The binder covered a mostly helical patch of a bacterial arsenical resistance operon repressor, along with an adjoining pair of strands and a few loop residues. The binder itself was a 78-residue helical miniprotein. All structures and effects on binding described here came from computational prediction, not experiment.

Target sequence: MDNTSCIRQQADIKQINRCKERVSELHGSFDYLSNGLELAGNNVRLKILFLIYEEKRLCVCDLSDILGMTISAISQHLRKLKDRKLIETEREAQTIFYSLTKEYEKMLEPFFKILDDNKILETI

Starting binder sequence: QDYSAWESKFELFVDWANGKNEEKARNTITEDQMDILEKLMMEVFEEIPDEDPDENAKLTEKQIELFKEKLKEYLAKQ

The predicted pose of the binder on its target:
Amino acid sequence: MDNTSCIRQQADIKQINRCKERVSELHGSFDYLSNGLELAGNNVRLKILFLIYEEKRLCVCDLSDILGMTISAISQHLRKLKDRKLIETEREAQTIFYSLTKEYEKMLEPFFKILDDNKILETI
Amino acid sequence: QDYSAWESKFELFVDWANGKNEEKARNTITEDQMDILEKLMMEVFEEIPDEDPDENAKLTEKQIELFKEKLKEYLAKQ
């Protein structure tokens, strides 16, 4: 029986160098994706992002009313999302609206489709 | 420009942000004042964040003190 069970006997240098190059090429993409997943991986922030995605933009009062949370609580989540560039603001008249940035809308859209389809997963 | 003229509106805004007196705040604080207070509150959260606020999170004493300072600074520049 050949040695099939354990620690690598010798490195595949060609594979390792190709992988190193691949990770280096994607450096910015790893940062962007990691940042988005970290912030969106919170239940409240995911709901905020989903609501803003569905409605295109919402203000803090709307999010507070919808989610049953204080303005202070919503605003602190919005600050984190804005500081990390998942959302942006637009002032219209006297109201500040929050919307997804284009880059993070593209990242998050597949996950939001999963939410819409979860009804199928629950029928079993 | 004068904090004393804003003091009751500031306190009412804090109540509203903490989940109290929404109707009174909306009827008393003008839209321009609301915009200013919201902007300053966001600056407060930038300097004194709550890492994972629960659904009932309220402004802390330190956040309220900083908020008051920022409002006084804003009004002094007007």

The binder's first helix rested on target I71, its third lay by target R91 and Q94, and a long loop ran over the target surface from M69 to K80. Substitutions below are always in the binder, and each variant was compared with the baseline, the best design up to that point.

The first variant was E38->N/E51->Q/E55->M. E38 had grazed target V60 and I96, the E51 backbone had hydrogen-bonded to target K80, and E55 had lain against target M69 while pairing backbones with T70. It was predicted to bind worse. The complex could not be modelled reliably, so no contacts were available to explain why.

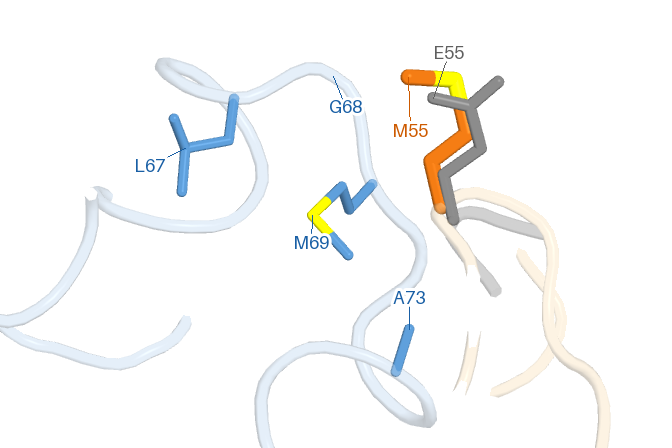
E55->M near target L67, G68, M69 and A73, with the old side chain gray, the new one orange and target residues blue. These views use one predicted model apiece and draw its polar contacts as dashes; the discussion ignores those that don't recur across predictions.

D35->E lengthened a third-helix residue that formed a salt bridge with target R91. Predicted binding was essentially unchanged, and the starting design remained the baseline. Glutamate kept the bridge and leaned on target R91 and Q94, but the extra reach apparently offered little.

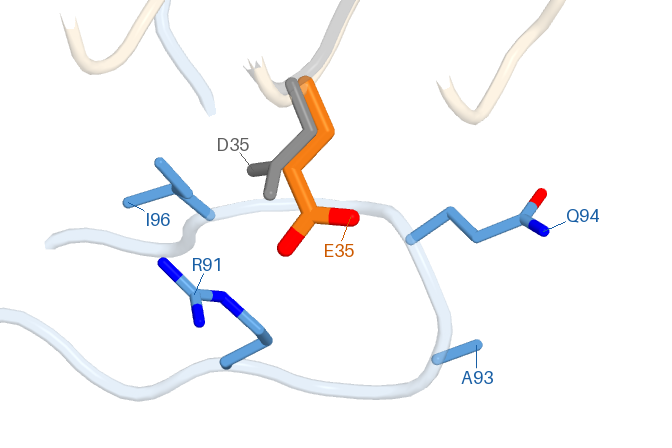
D35->E with target R91, A93, Q94 and I96.

F45->V/E55->R/N56->S altered the long loop. F45 had spread across target S72, S75, Q76 and R79, E55 had held target M69 and T70, and N56 had brushed T70. This variant was predicted to bind far worse. No dependable placement emerged. Valine covers much less surface than a phenyl ring, which may have mattered, though the other substitutions could also have been responsible.

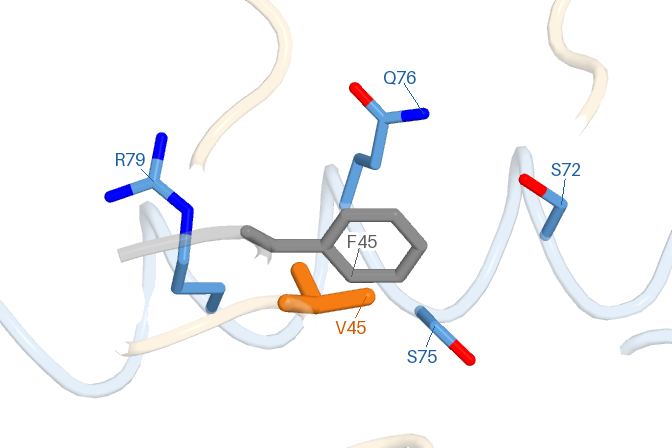
F45->V with target S72, S75, Q76 and R79.

In W16->Y/F45->L/A57->Y, the binder's F45 was replaced along with W16, which sat on target C61 and I71, and A57, which touched target A73 and bonded to T70 through its backbone. The result was predicted to bind worse, again with an uncertain binding position. Both variants lacking F45 had now lost ground, suggesting a role for its ring without isolating it.

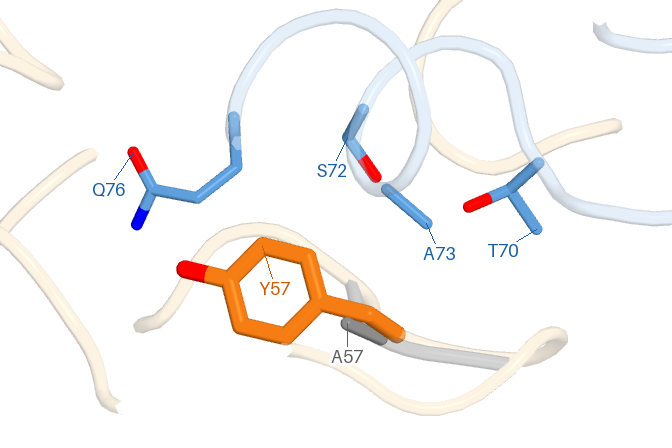
A57->Y with target T70, S72, A73 and Q76.

E31->A/D35->S/E55->P removed acidic side chains that had contacted target Q94, R91 and M69, respectively. It was predicted to bind better and became the baseline. A31 and S35 made only light contact, so the original bridge to target R91 was evidently dispensable in this combination. P55 preserved the contact with target M69 and the backbone pairing with T70. Proline may have stiffened the loop in a useful shape, but the credit belonged to the set.

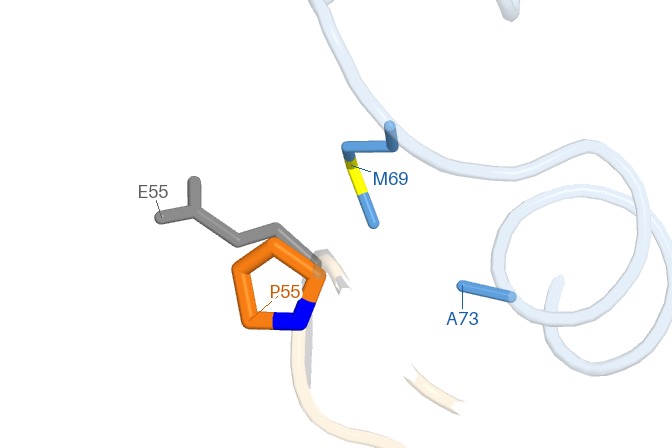
E55->P with target M69 and A73.

Next came E22->K/K39->E/A57->Y. E22 had sat near the like charge of target D65, K39 had skimmed target I96, and the A57 backbone had bonded to target T70. The variant was predicted to bind better, and all three substitutions were carried forward. K22 formed a salt bridge with target D65, while E39 formed one with R91 and rested on I96. Y57 covered target S72, A73 and Q76 and hydrogen-bonded to Q76. Better charge matching and broader coverage plausibly both helped, and the earlier setback with Y57 may have come from its companions.

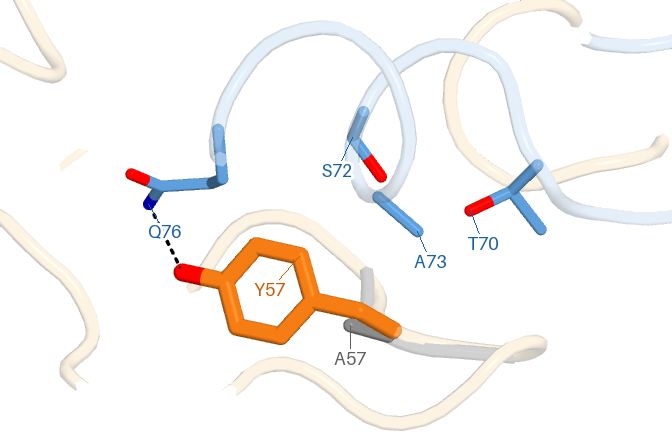
A57->Y beside target T70, S72, A73 and Q76.

E38->F put an aromatic ring on the third helix, where glutamate had rested against target V60. This single substitution was predicted to bind far worse. The ring reached both target V60 and I96, but the binder's S35 lost I96 and its E51 lost the backbone bond to target K80. Although the neighbors were hydrophobic, the bulk probably shifted how the binder sat.

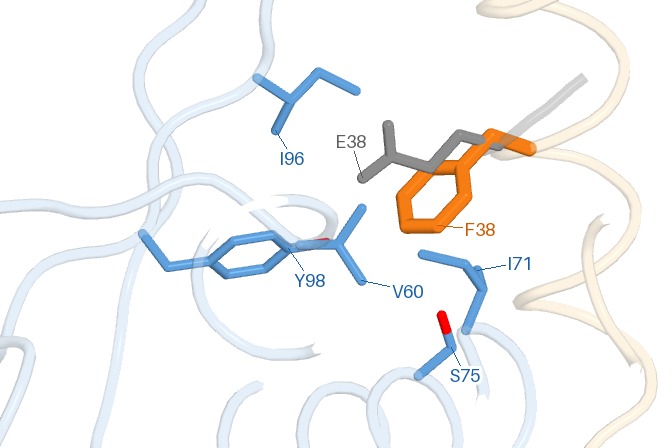
E38->F with target V60, I71, S75, I96 and Y98.

A17->N/K22->R/L59->Q touched three separate sites. A17 had nestled against target I71 and paired backbones with I71 and S72, K22 had bridged to target D65, and L59 had lain on S72. The combination was predicted to bind far worse. R22 kept the bridge, but N17 lost the backbone bond to target I71 and Q59 hardly reached S72. Crowding at position 17 or lost packing at 59 seemed likelier causes than the conservative swap.

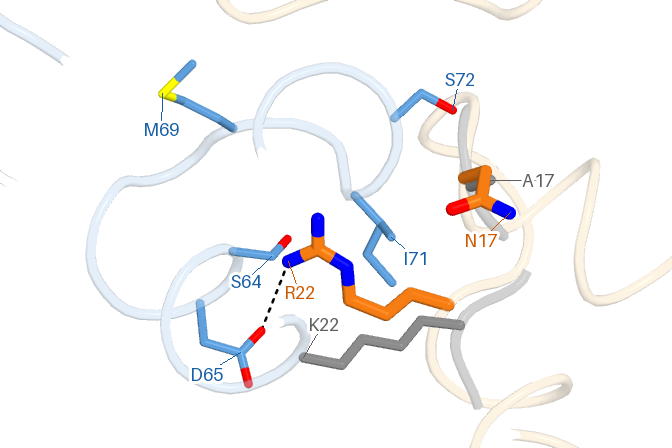
A17->N/K22->R with target S64, D65, M69, I71 and S72.

A17->L/K58->A changed the same alanine on target I71, plus a lysine that only grazed target S72. It too was predicted to bind far worse. L17 retained the alanine's contacts and A58 stayed peripheral, so the contacts offered little explanation. Leucine may simply have been awkward where the two backbones came so close.

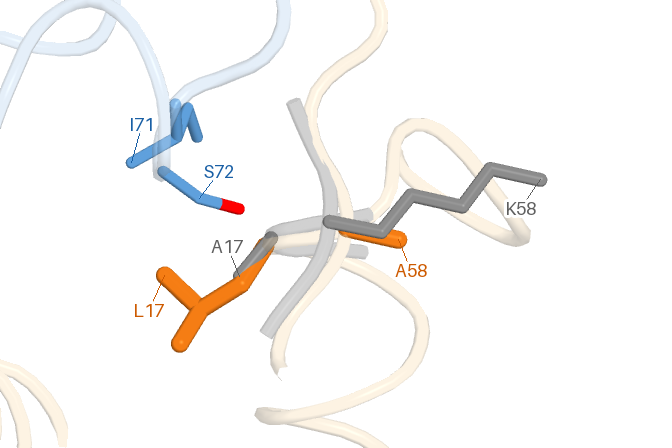
A17->L/K58->A with target I71 and S72.

With A31->S/D52->W, the outgoing residues were an alanine on target Q94 and an aspartate loosely near target N42 and K80. The prediction was for far worse binding. S31 scarcely met Q94, and W52 found no stable partner. Hydrogen bonds from the binder's E51 to target K80 and from Y57 to target Q76 also disappeared, suggesting a disturbed loop.

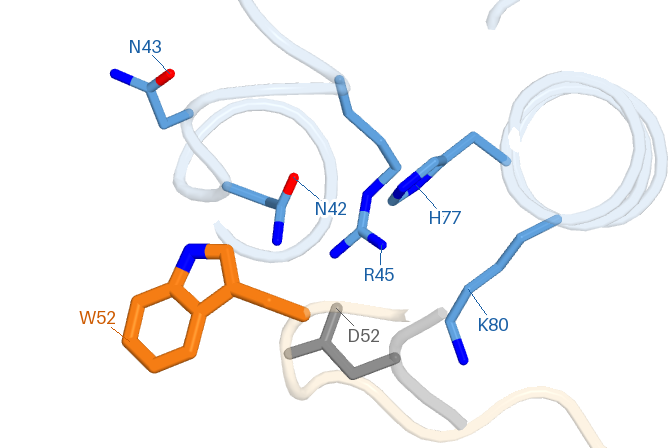
D52->W with target N42, N43, R45, H77 and K80.

D50->H/Y57->T replaced an aspartate at the fringe of target Q76, R79 and K80, and the tyrosine spanning target S72, A73 and Q76. This pair was predicted to bind worse. H50 gained contact with Q76, but T57 kept only A73 and the backbone bond to T70, and the binder's A17 lost hydrogen bonds to target I71 and S72. Threonine was probably too short to stand in for the ring.

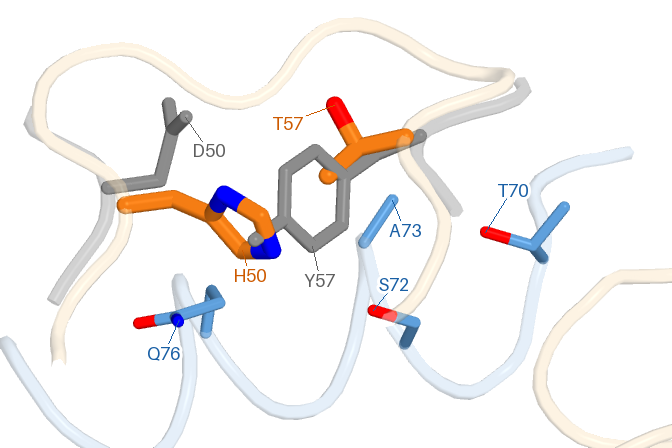
D50->H/Y57->T with target T70, S72, A73 and Q76.

A17->G/D32->N/E46->D involved residues lying on target I71, Q94 and R79, respectively. It was predicted to bind worse. N32 stayed on Q94 and D46 added a salt bridge to R79, but G17 lost both the packing and the backbone bond with I71. The missing methyl group was a plausible cause, and glycine also tends to destabilize helices.

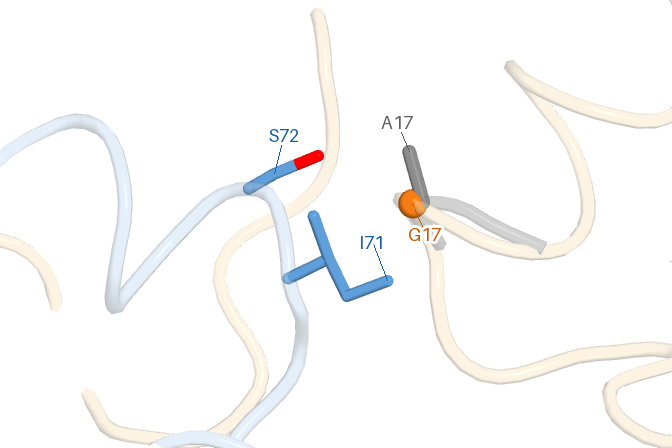
A17->G with target I71 and S72.

A17->M changed only the alanine that was tucked against target I71 and bonded to the I71 and S72 backbones. On its own, it was predicted to bind far worse. Methionine touched both residues but gave up the backbone bond to I71. Together with the asparagine and leucine variants, this suggested that the site had little room for anything larger than alanine.

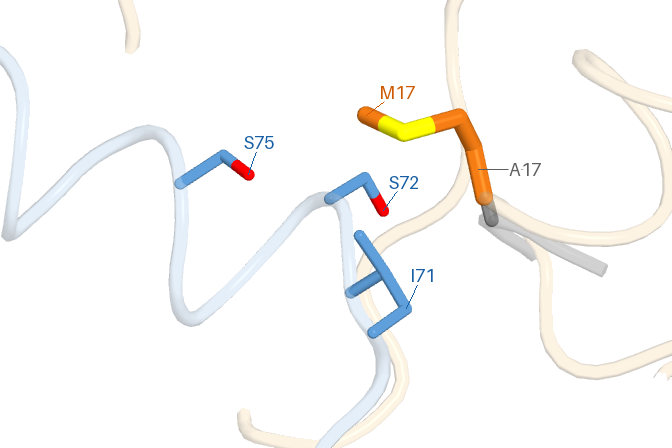
A17->M with target I71, S72 and S75.

W16->Y, this time alone, replaced the first-helix tryptophan lying on target C61 and I71. It was predicted to bind better and was adopted as the baseline. Y16 kept I71 and let go of C61, while the binder's D50 regained a backbone bond to target Q76. The smaller ring may have seated more easily, though the contacts did not settle this. The result also pointed toward F45->L as the trouble in the earlier variant containing Y16.

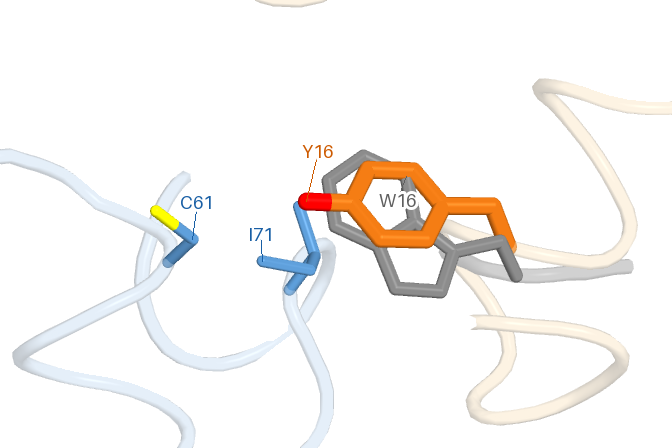
W16->Y with target C61 and I71.

R26->A/P55->A/Y57->D replaced an arginine bridging to target D65, the proline on target M69 and T70, and the tyrosine over target S72, A73 and Q76. The variant was predicted to bind far worse. Neither alanine held a lasting contact, and D57 only brushed T70 and S72. The binder's A17 also lost its packing on target I71. Several anchors had probably loosened together.

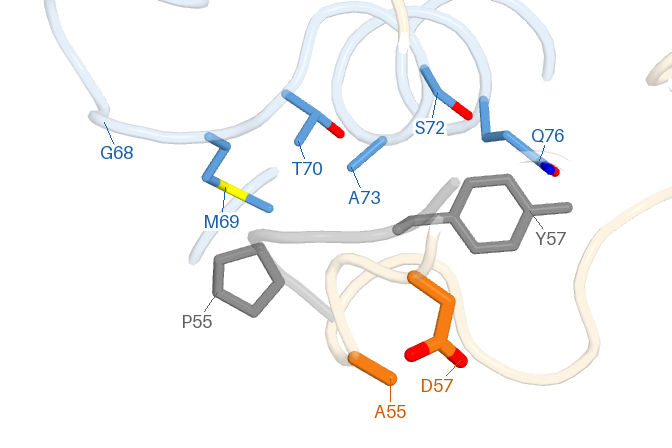
P55->A/Y57->D with target G68, M69, T70, S72, A73 and Q76.

P53->I/K58->Q exchanged a loop proline resting on target Q76 and H77 and the lysine at the edge of target S72. This one was predicted to bind better, making it the new baseline. I53 kept both of the proline's partners and added target A73, whereas Q58 remained marginal. The binder's M42 also gained contact with target S75 and a backbone bond to R79. Fuller packing by the branched side chain was the likelier explanation, although it was not tested alone.

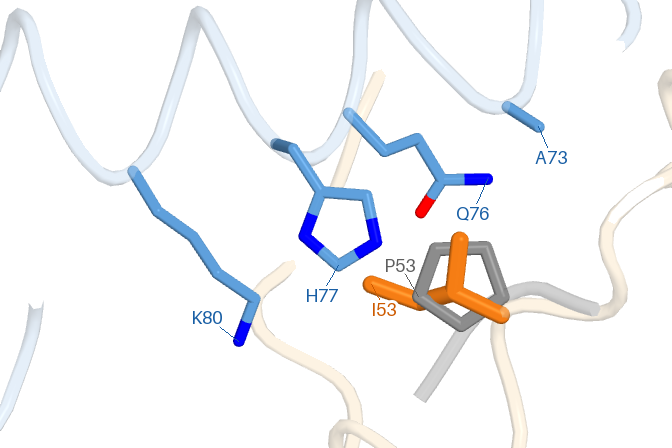
P53->I with target A73, Q76, H77 and K80.

A17->G/R26->A/Q58->L changed the alanine on target I71, the arginine paired with target D65 and the glutamine lightly touching target T70 and S72. It was predicted to bind worse. G17 again lost its hold on I71, and neither A26 nor L58 maintained any contact. The lost packing and salt bridge could each have contributed.

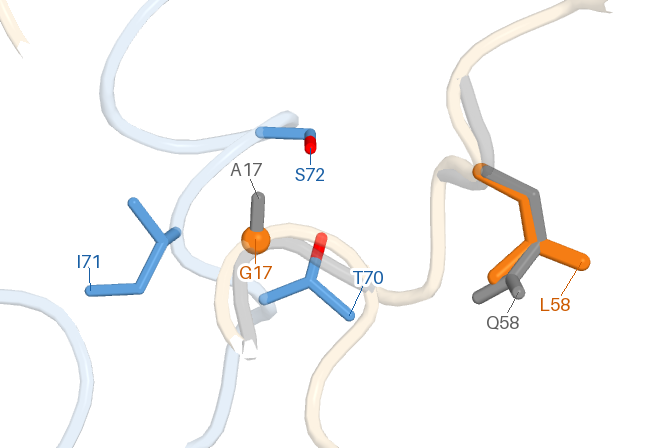
A17->G/Q58->L with target T70, I71 and S72.

The best design overall was therefore the one that added P53->I/K58->Q. It carried W16->Y/E22->K/E31->A/D35->S/K39->E/P53->I/E55->P/A57->Y/K58->Q relative to the start and was predicted to bind far better, with a confidently modelled interface.

Final binder sequence: QDYSAWESKFELFVDYANGKNKEKARNTITADQMSILEELMMEVFEEIPDEDIDPNYQLTEKQIELFKEKLKEYLAKQ

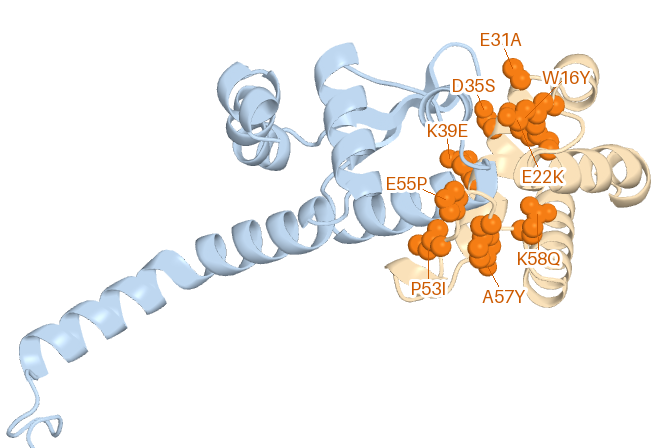
The final complex, with the target pale blue, the binder pale orange and side chains that differ from the start shown as orange spheres.

Against this target, the predictions favored a close backbone fit along T70, I71 and S72. On the binder, that meant alanine at 17, tyrosine over tryptophan at 16, and proline at 55 beside target M69. The target helix from S72 to R79 was best covered by substantial aromatic or hydrophobic side chains, supplied by binder M42, F45, I53, Y57 and L59.

Around that core, the predictions favored complementary charges: binder K22 and R26 facing target D65, D32 and E39 facing target R91, and E47 and D50 facing target K80, with D50 also reaching target R45. Most of this support came from combined substitutions or modelled contacts rather than isolated tests.

The clearest things to avoid were a long side chain at binder position 17 and a phenyl ring at 38, both of which added contacts yet were predicted to bind far worse. Variants with glycine at 17, tryptophan at 52, or smaller replacements for R26, F45 or Y57 were also disfavored.